Client: How does a small helical binder grip a site where greasy side chains lie among charged groups and exposed backbone? My target is a pentapeptide repeat-containing protein from Paenibacillus.

Target sequence: MILVRTNFSKSELHGAKFTGVRLTDVTLTMTDLRNTMFEDCLFDGVDFKDSDLSGKRLDGQTFIGVKFEKAALTDVSFKGATLHHVSFHPGFTLTKKYYRMIKTICFDGATMDKLTFALLKGMDADLSKVTVI

Starting minibinder: MSKKKRELVEEIFYELHRKFVEFLEALEDSLRSGSPSLPRAEELEREFMRELREARRVFRKLGLDSLFRAYRRYFARALRFIRQ

Modelled complex:
């Protein structure tokens, strides 16, 4: 299944499940995604600005040109994921609370381009088990 | 902090971050590709540094020196890694 240029911003997605979906240029801004399931998805150009993904397991999934600007990401897992040109832009929220949130994110076994890695290093993320491509 | 003050700071940081990312992209390309890309990276570095200095003046006038230092530290950490 492929979703293209779909706007889910502020949508009620509680209990929704996306399995094996390619999301291209999809907008998921300002959305509570804590109870939305994503399995085996490819996110290409997806915008998660101001959305709540706290606790989400995104292991092994692919993120290309994805924006997590000001997203809530506490305890998110990207274990084994591929992140290419992914933005974690903090906006006005570059605070001690934001740095603590970034430290909770698991990137173990992930693969990233150098620019994505560098920007996460700027936010003091734990990238000790990340492969840079 | 007032709504207008917050909005100004957010706009400044957003534009500053955008120019920083453009600079880092060009710098990383020049490190991988060699000399043809270096003049573009140097131009973008000068633009970013100009914007950074202007942002510092504004943040100082707003009493936000500590926030500006946090942004500068963020930029410095990212840049250090790119140059490794």
């Amino acid at each position: 299944m492929i979703l293209v240029r779909t706007n889910f911003s502020k949508s009620e997605l509680h209990g929704a499940k996306f399995t094996g979906v390619r999301l291209t240029d999809v907008t998921l801004t300002m959305t509570d995604l804590r109870n939305t399931m994503f399995e085996d998805c490819l996110f290409d150009g997806v915008d998660f600005k101001d959305s709540d993904l706290s606790g989400k397991r995104l292991d092994g999934q692919t993120f290309i040109g994805v924006k997590f600007e000001k997203a809530a990401l506490t305890d998110v897992s990207f274990k084994g994921a591929t992140l290419h040109h992914v933005s974690f832009h903090p906006g006005f929220t570059l605070t001690k609370k934001y740095y603590r949130m970034i430290k909770t994110i698991c990137f173990d076994g992930a693969t990233m381009d150098k620019l994505t890695f560098a920007l996460l290093k700027g936010m003091d993320a734990d990238l000790s088990k990340v492969t840079v491509i | 902090m007032s709504k207008k003050k917050r909005e100004l700071v957010e706009e400044i940081f957003y534009e500053l971050h955008r120019k920083f990312v453009e600079f880092l992209e060009a710098l990383e390309d020049s490190l991988r590709s060699g000399s043809p890309s270096l003049p573009r990276a140097e131009e973008l570095e000068r633009e970013f540094m100009r914007e950074l200095r202007e942002a510092r003046r504004v943040f100082r006038k707003l009493g936000l020196d500590s926030l500006f230092r946090a942004y500068r530290r963020y930029f410095a950490r990212a840049l250090r890694f790119i140059r490794q």

Consultant: It has to cover nonpolar surface without stranding polar groups that would otherwise bond to water. Here, binder helices 1 and 3 face a target loop bearing H89, F92 and L94, and a target helix running through K114, L115, L119 and M123. The structures and binding effects, however believable, are computed rather than measured.

Client: What does F81H do? The binder's F81, in helix 3, rests against target K114, F117 and A118.

Consultant: Predicted affinity is higher, so F81H enters the parent sequence, the baseline for comparison. The histidine meets target A118 and K121. A smaller, polar ring may suit this lysine-flanked spot.

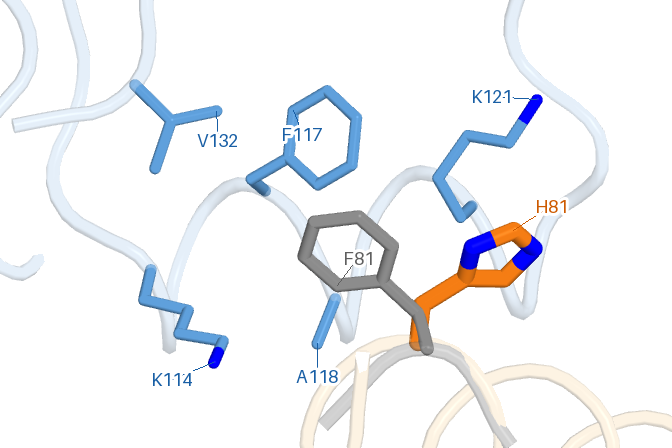
F81H beside target K114, F117, A118 and K121, with the old side chain gray, the new one orange and target residues blue. Dashes in these pictures mark polar contacts in a single prediction; the description keeps to bonds found in a majority of the models.

Client: And E25R+A70R? Binder E25 touches target L115, while A70 only grazes target L94 and Y99.

Consultant: Predicted affinity is about the same, and the parent sequence stays. R25 keeps the L115 contact and R70 reaches L94, while binder R77 loses its hydrogen bond to the target's G122 backbone.

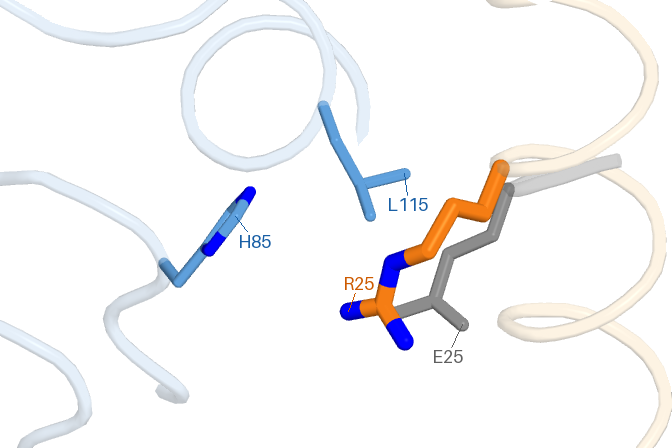
E25R with target H85 and L115.

Client: What about Y14N+Y71M? These tyrosines lie against target H89 and L94, respectively.

Consultant: There is little change in predicted affinity, so neither is kept. N14 hardly reaches the target, but M71 still covers L94, plausibly replacing one nonpolar surface with another.

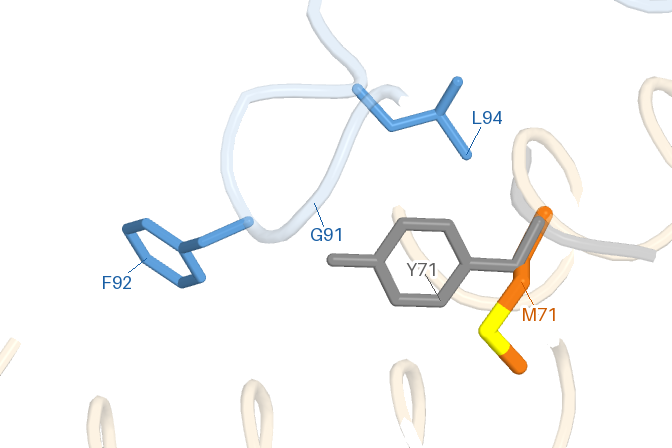
Y71M near target G91, F92 and L94.

Client: Suppose E25Q removes the charge next to target L115?

Consultant: Predicted affinity holds level, and the parent sequence keeps E25. Glutamine touches L115 as glutamate and arginine do, suggesting that charge matters little here.

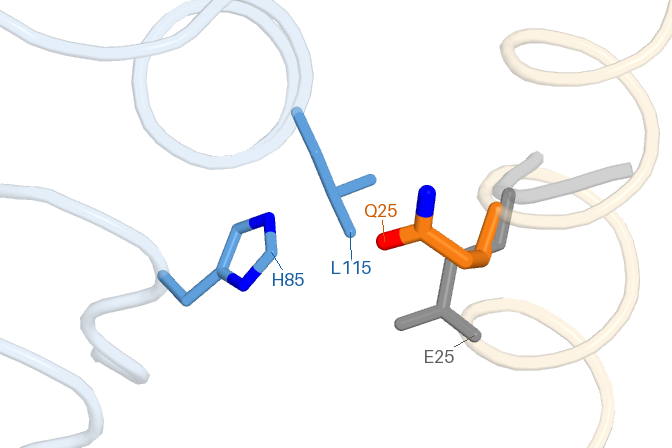
E25Q alongside target H85 and L115.

Client: How does R6F+R77Y fare? Binder R6 leans on target F92, and R77 touches target G122 and hydrogen-bonds to its backbone.

Consultant: This variant has far lower predicted affinity and is dropped. F6 still meets F92. Y77 contacts target K121 and G122 without the hydrogen bond, and binder E28 leaves target K114. Earlier variants lose that bond harmlessly, so it is an unlikely sole cause. Removing two positive charges or adding bulky rings may matter, but neither mutation can be singled out.

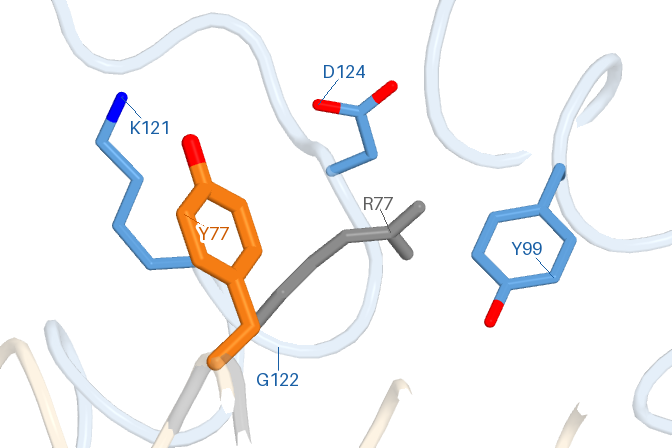
R77Y among target Y99, K121, G122 and D124.

Client: What of E28N, in helix 1, where the glutamate lies against target K114?

Consultant: It leaves predicted affinity essentially unchanged and is not adopted. The shorter asparagine scarcely reaches K114, so the glutamate's contact appears dispensable.

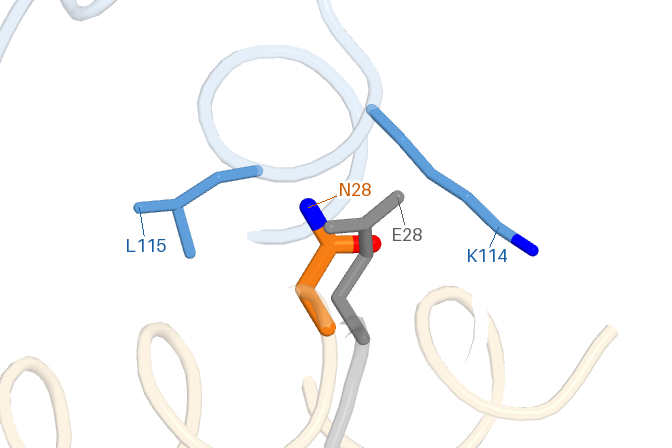
E28N with target K114 and L115.

Client: And F13Y+E25Q? Binder F13 covers target H89, P90 and G91, and E25 adjoins target L115.

Consultant: Predicted affinity is similar, so the parent sequence stands. Y13 contacts target H89, G91 and F92, while Q25 stays on L115. Either ring seems able to lie along this loop.

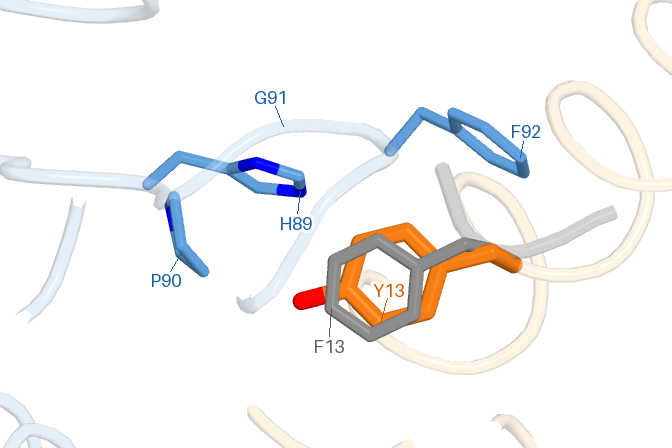
F13Y beside target H89, P90, G91 and F92.

Client: What happens with E28I+A78S? E28 touches target K114, and A78, in helix 3, touches target L119.

Consultant: The pair gives higher predicted affinity, and both join F81H in the parent sequence. I28 spans target K114 and L115, while S78 retains L119 and hydrogen-bonds to the target's A118 backbone. Binder Y74 gains contact with L119 as V21 loses it, H81 leaves A118, and R77 loses its backbone bond. Extra nonpolar coverage and a satisfied hydroxyl could each help, but their shares are unknown.

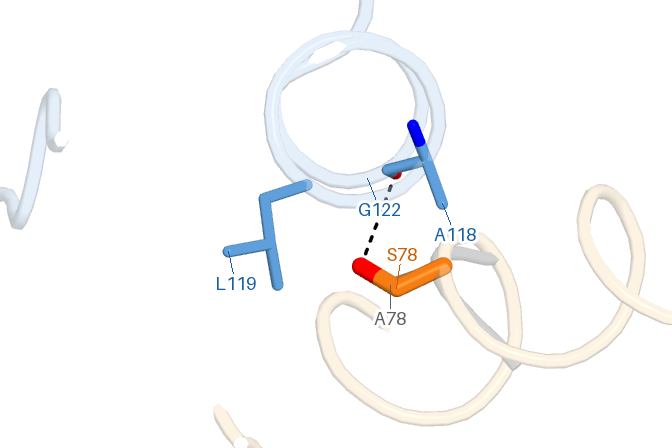
A78S near target A118, L119 and G122.

Client: Does R77Q matter? The arginine now simply rests on target G122.

Consultant: Predicted affinity hardly moves, and R77 stays. Glutamine makes the same contact, which apparently needs no positive charge.

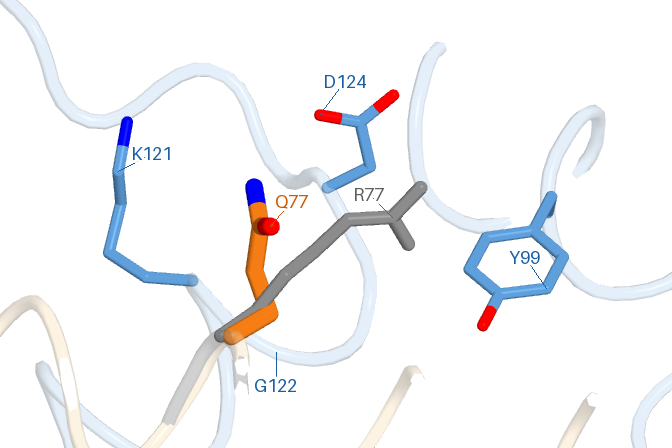
R77Q with target Y99, K121, G122 and D124.

Client: How about M1L+H17N? The binder's M1 sits on target F92, and H17, in helix 1, on target H89.

Consultant: Predicted affinity comes out lower, so both are discarded. L1 only brushes F92, N17 still meets H89, and binder Y74 loses target L119. This variant alone cannot tell us which mutation is responsible.

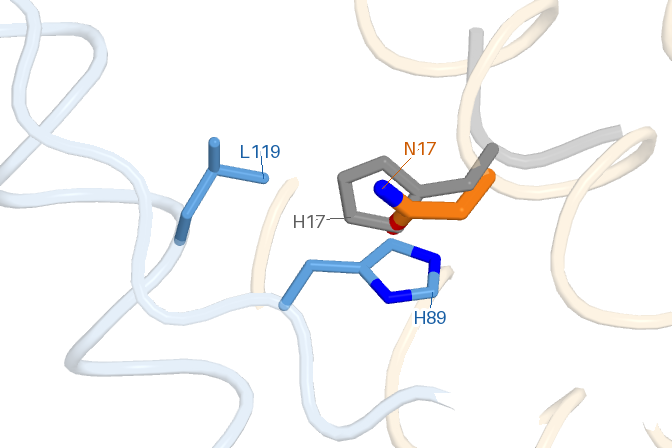
H17N beside target H89 and L119.

Client: And L67D+Y71I? In helix 3, L67 skims target L94, while Y71 lies against it.

Consultant: Neither is carried forward, as predicted affinity is comparable. D67 only grazes target F92, so its charge probably stays in water, and I71 maintains the L94 contact. Binder R77 regains its backbone bond and H81 its contact with target A118, without evident benefit.

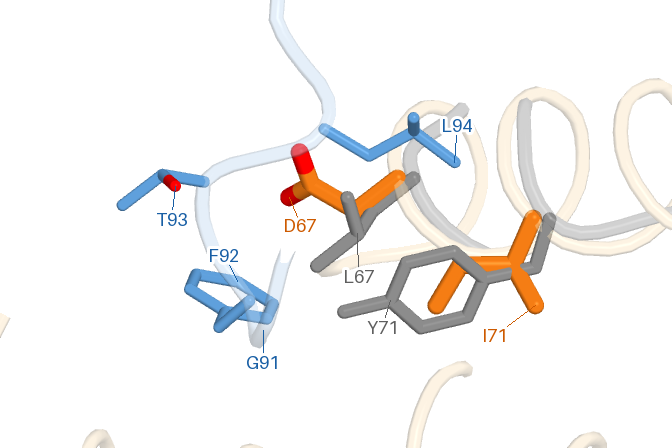
L67D+Y71I along target G91, F92, T93 and L94.

Client: What does Y74A do? This helix 3 tyrosine contacts target L94, L119, G122 and M123.

Consultant: With alanine, predicted affinity is lower, so Y74 stays. A74 makes only glancing contacts, and binder S78 loses L119. The large ring probably bridges the target's loop and helix. New hydrogen bonds from binder R77 to target Y99 and G122 do not make up for its removal.

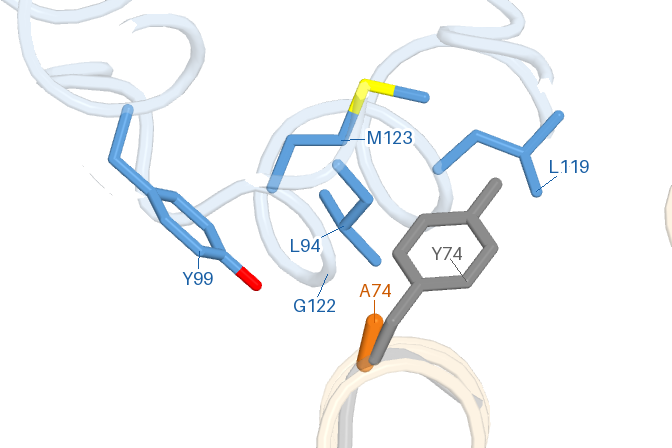
Y74A among target L94, Y99, L119, G122 and M123.

Client: What about V21I+L67M? V21 barely reaches target L115 and L119, and L67 is similarly marginal at target L94.

Consultant: Predicted affinity remains much the same, and the parent sequence is retained. I21 settles against L115 and L119, while M67 just brushes target T93. Added contact evidently need not improve the prediction.

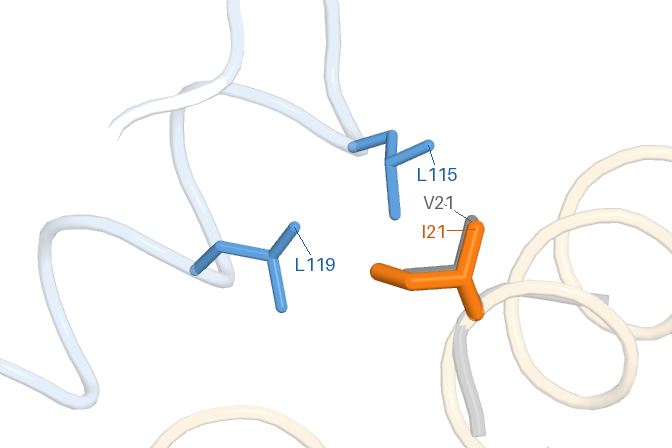
V21I with target L115 and L119.

Client: And V21P+A70M? V21 has those same light contacts, and A70 skims target L94 and Y99.

Consultant: Predicted affinity is far lower, and the variant is rejected. P21 touches target L119, and M70 meets target T95 and Y99. Binder R6, S78 and H81 lose their contacts with target F92, L119 and K121, respectively. Proline lacks the backbone NH that a helix uses, so distortion of helix 1 is plausible, though its effect is not isolated.

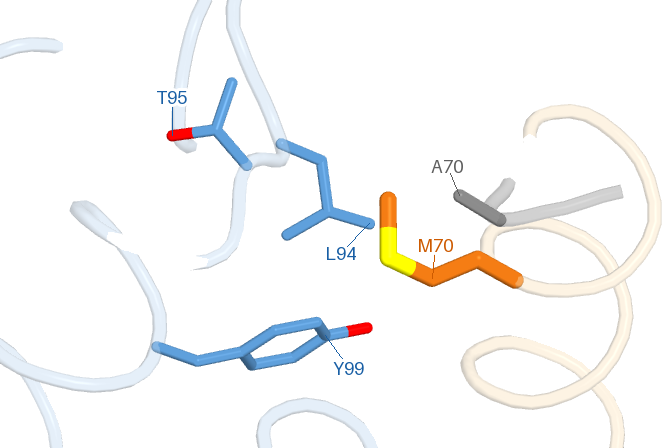
A70M near target L94, T95 and Y99.

Client: How does A70L+Y71N compare? A70 is at the fringe of target L94 and Y99, and Y71 rests on L94.

Consultant: The variant is about level in predicted affinity and is not kept. L70 contacts Y99 and hydrogen-bonds to it through the binder backbone. N71 touches target T93 and L94, bonding to the latter's backbone. These bonds may only repay the cost of taking polar groups out of water.

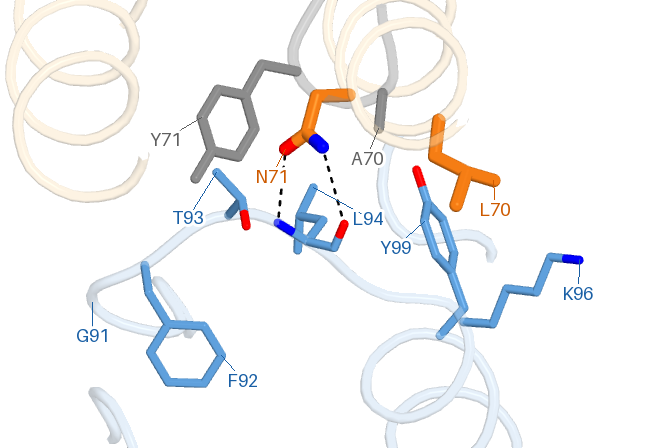
A70L+Y71N beside target F92, T93, L94 and Y99.

Client: What of L64F? That helix 3 leucine has no persistent target contact.

Consultant: Predicted affinity is effectively unchanged, so L64 remains. Phenylalanine finds no lasting partner either, which likely explains the indifference.

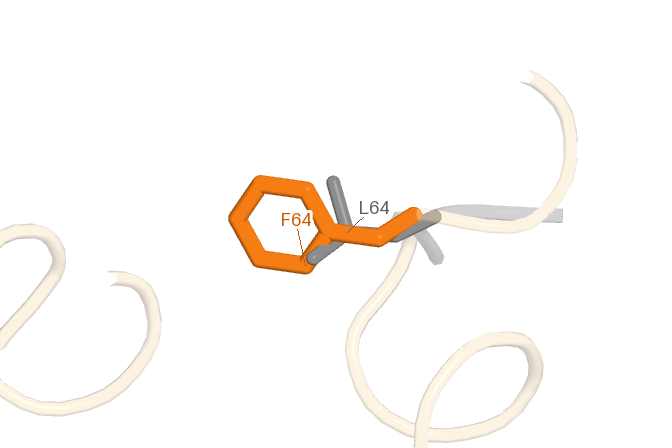
L64F, with no target residue near enough to draw.

Client: And S66A+R77K? S66 makes no regular contact with the target, and R77 touches target G122.

Consultant: No real shift appears in predicted affinity, and neither is adopted. A66 remains unengaged. K77 keeps G122 and forms a salt bridge with target D124, while binder Y74 loses target L119. The changes may offset each other, or water may weaken the bridge.

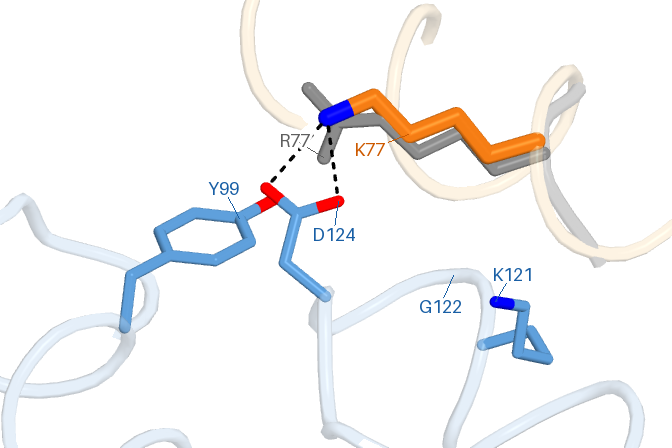
R77K with target Y99, K121, G122 and D124.

Client: What does H17N do alone, replacing the histidine against target H89?

Consultant: Predicted affinity is lower, so H17 stays, and this mutation could account for the M1L+H17N result. Asparagine still touches H89, so the contacts do not explain the loss. Perhaps an amide fits against that ring less well than another ring does.

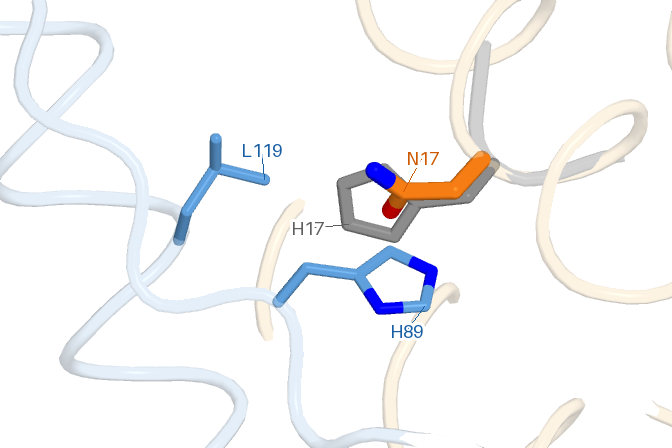
H17N near target H89 and L119.

Client: Which design is best overall?

Consultant: The one carrying E28I+A78S+F81H. Its predicted affinity is higher than the starting design's, and its interface is modelled with confidence.

Final sequence: MSKKKRELVEEIFYELHRKFVEFLEALIDSLRSGSPSLPRAEELEREFMRELREARRVFRKLGLDSLFRAYRRYFARSLRHIRQ

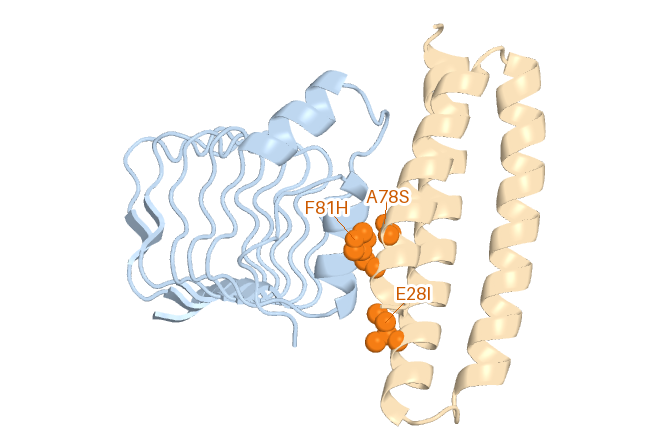
The whole final complex, with the target pale blue, the binder pale orange and the E28I, A78S and F81H side chains as orange spheres.

Client: So what does this target want from a binder?

Consultant: The predictions favor a large side chain at binder position 74, where tyrosine spans target L94, L119, G122 and M123. They favor histidine over asparagine at 17, against target H89, and histidine over phenylalanine at 81, beside target K121. They also favor, as a pair, nonpolar I28 by target K114 and L115 and small, polar S78 bonding to the target's A118 backbone. Binder F13 covers the target loop, while F20 and L24 cover target L119 and L115, though those two positions are untested.

Binder positions 25 and 71 tolerate varied side chains, and 77 accepts glutamine or lysine. The predictions argue against trimming Y74 to alanine, against H17N, and most strongly against R6F+R77Y and V21P+A70M, with its mid-helix proline. An extra hydrogen bond or salt bridge does not by itself promise higher predicted affinity.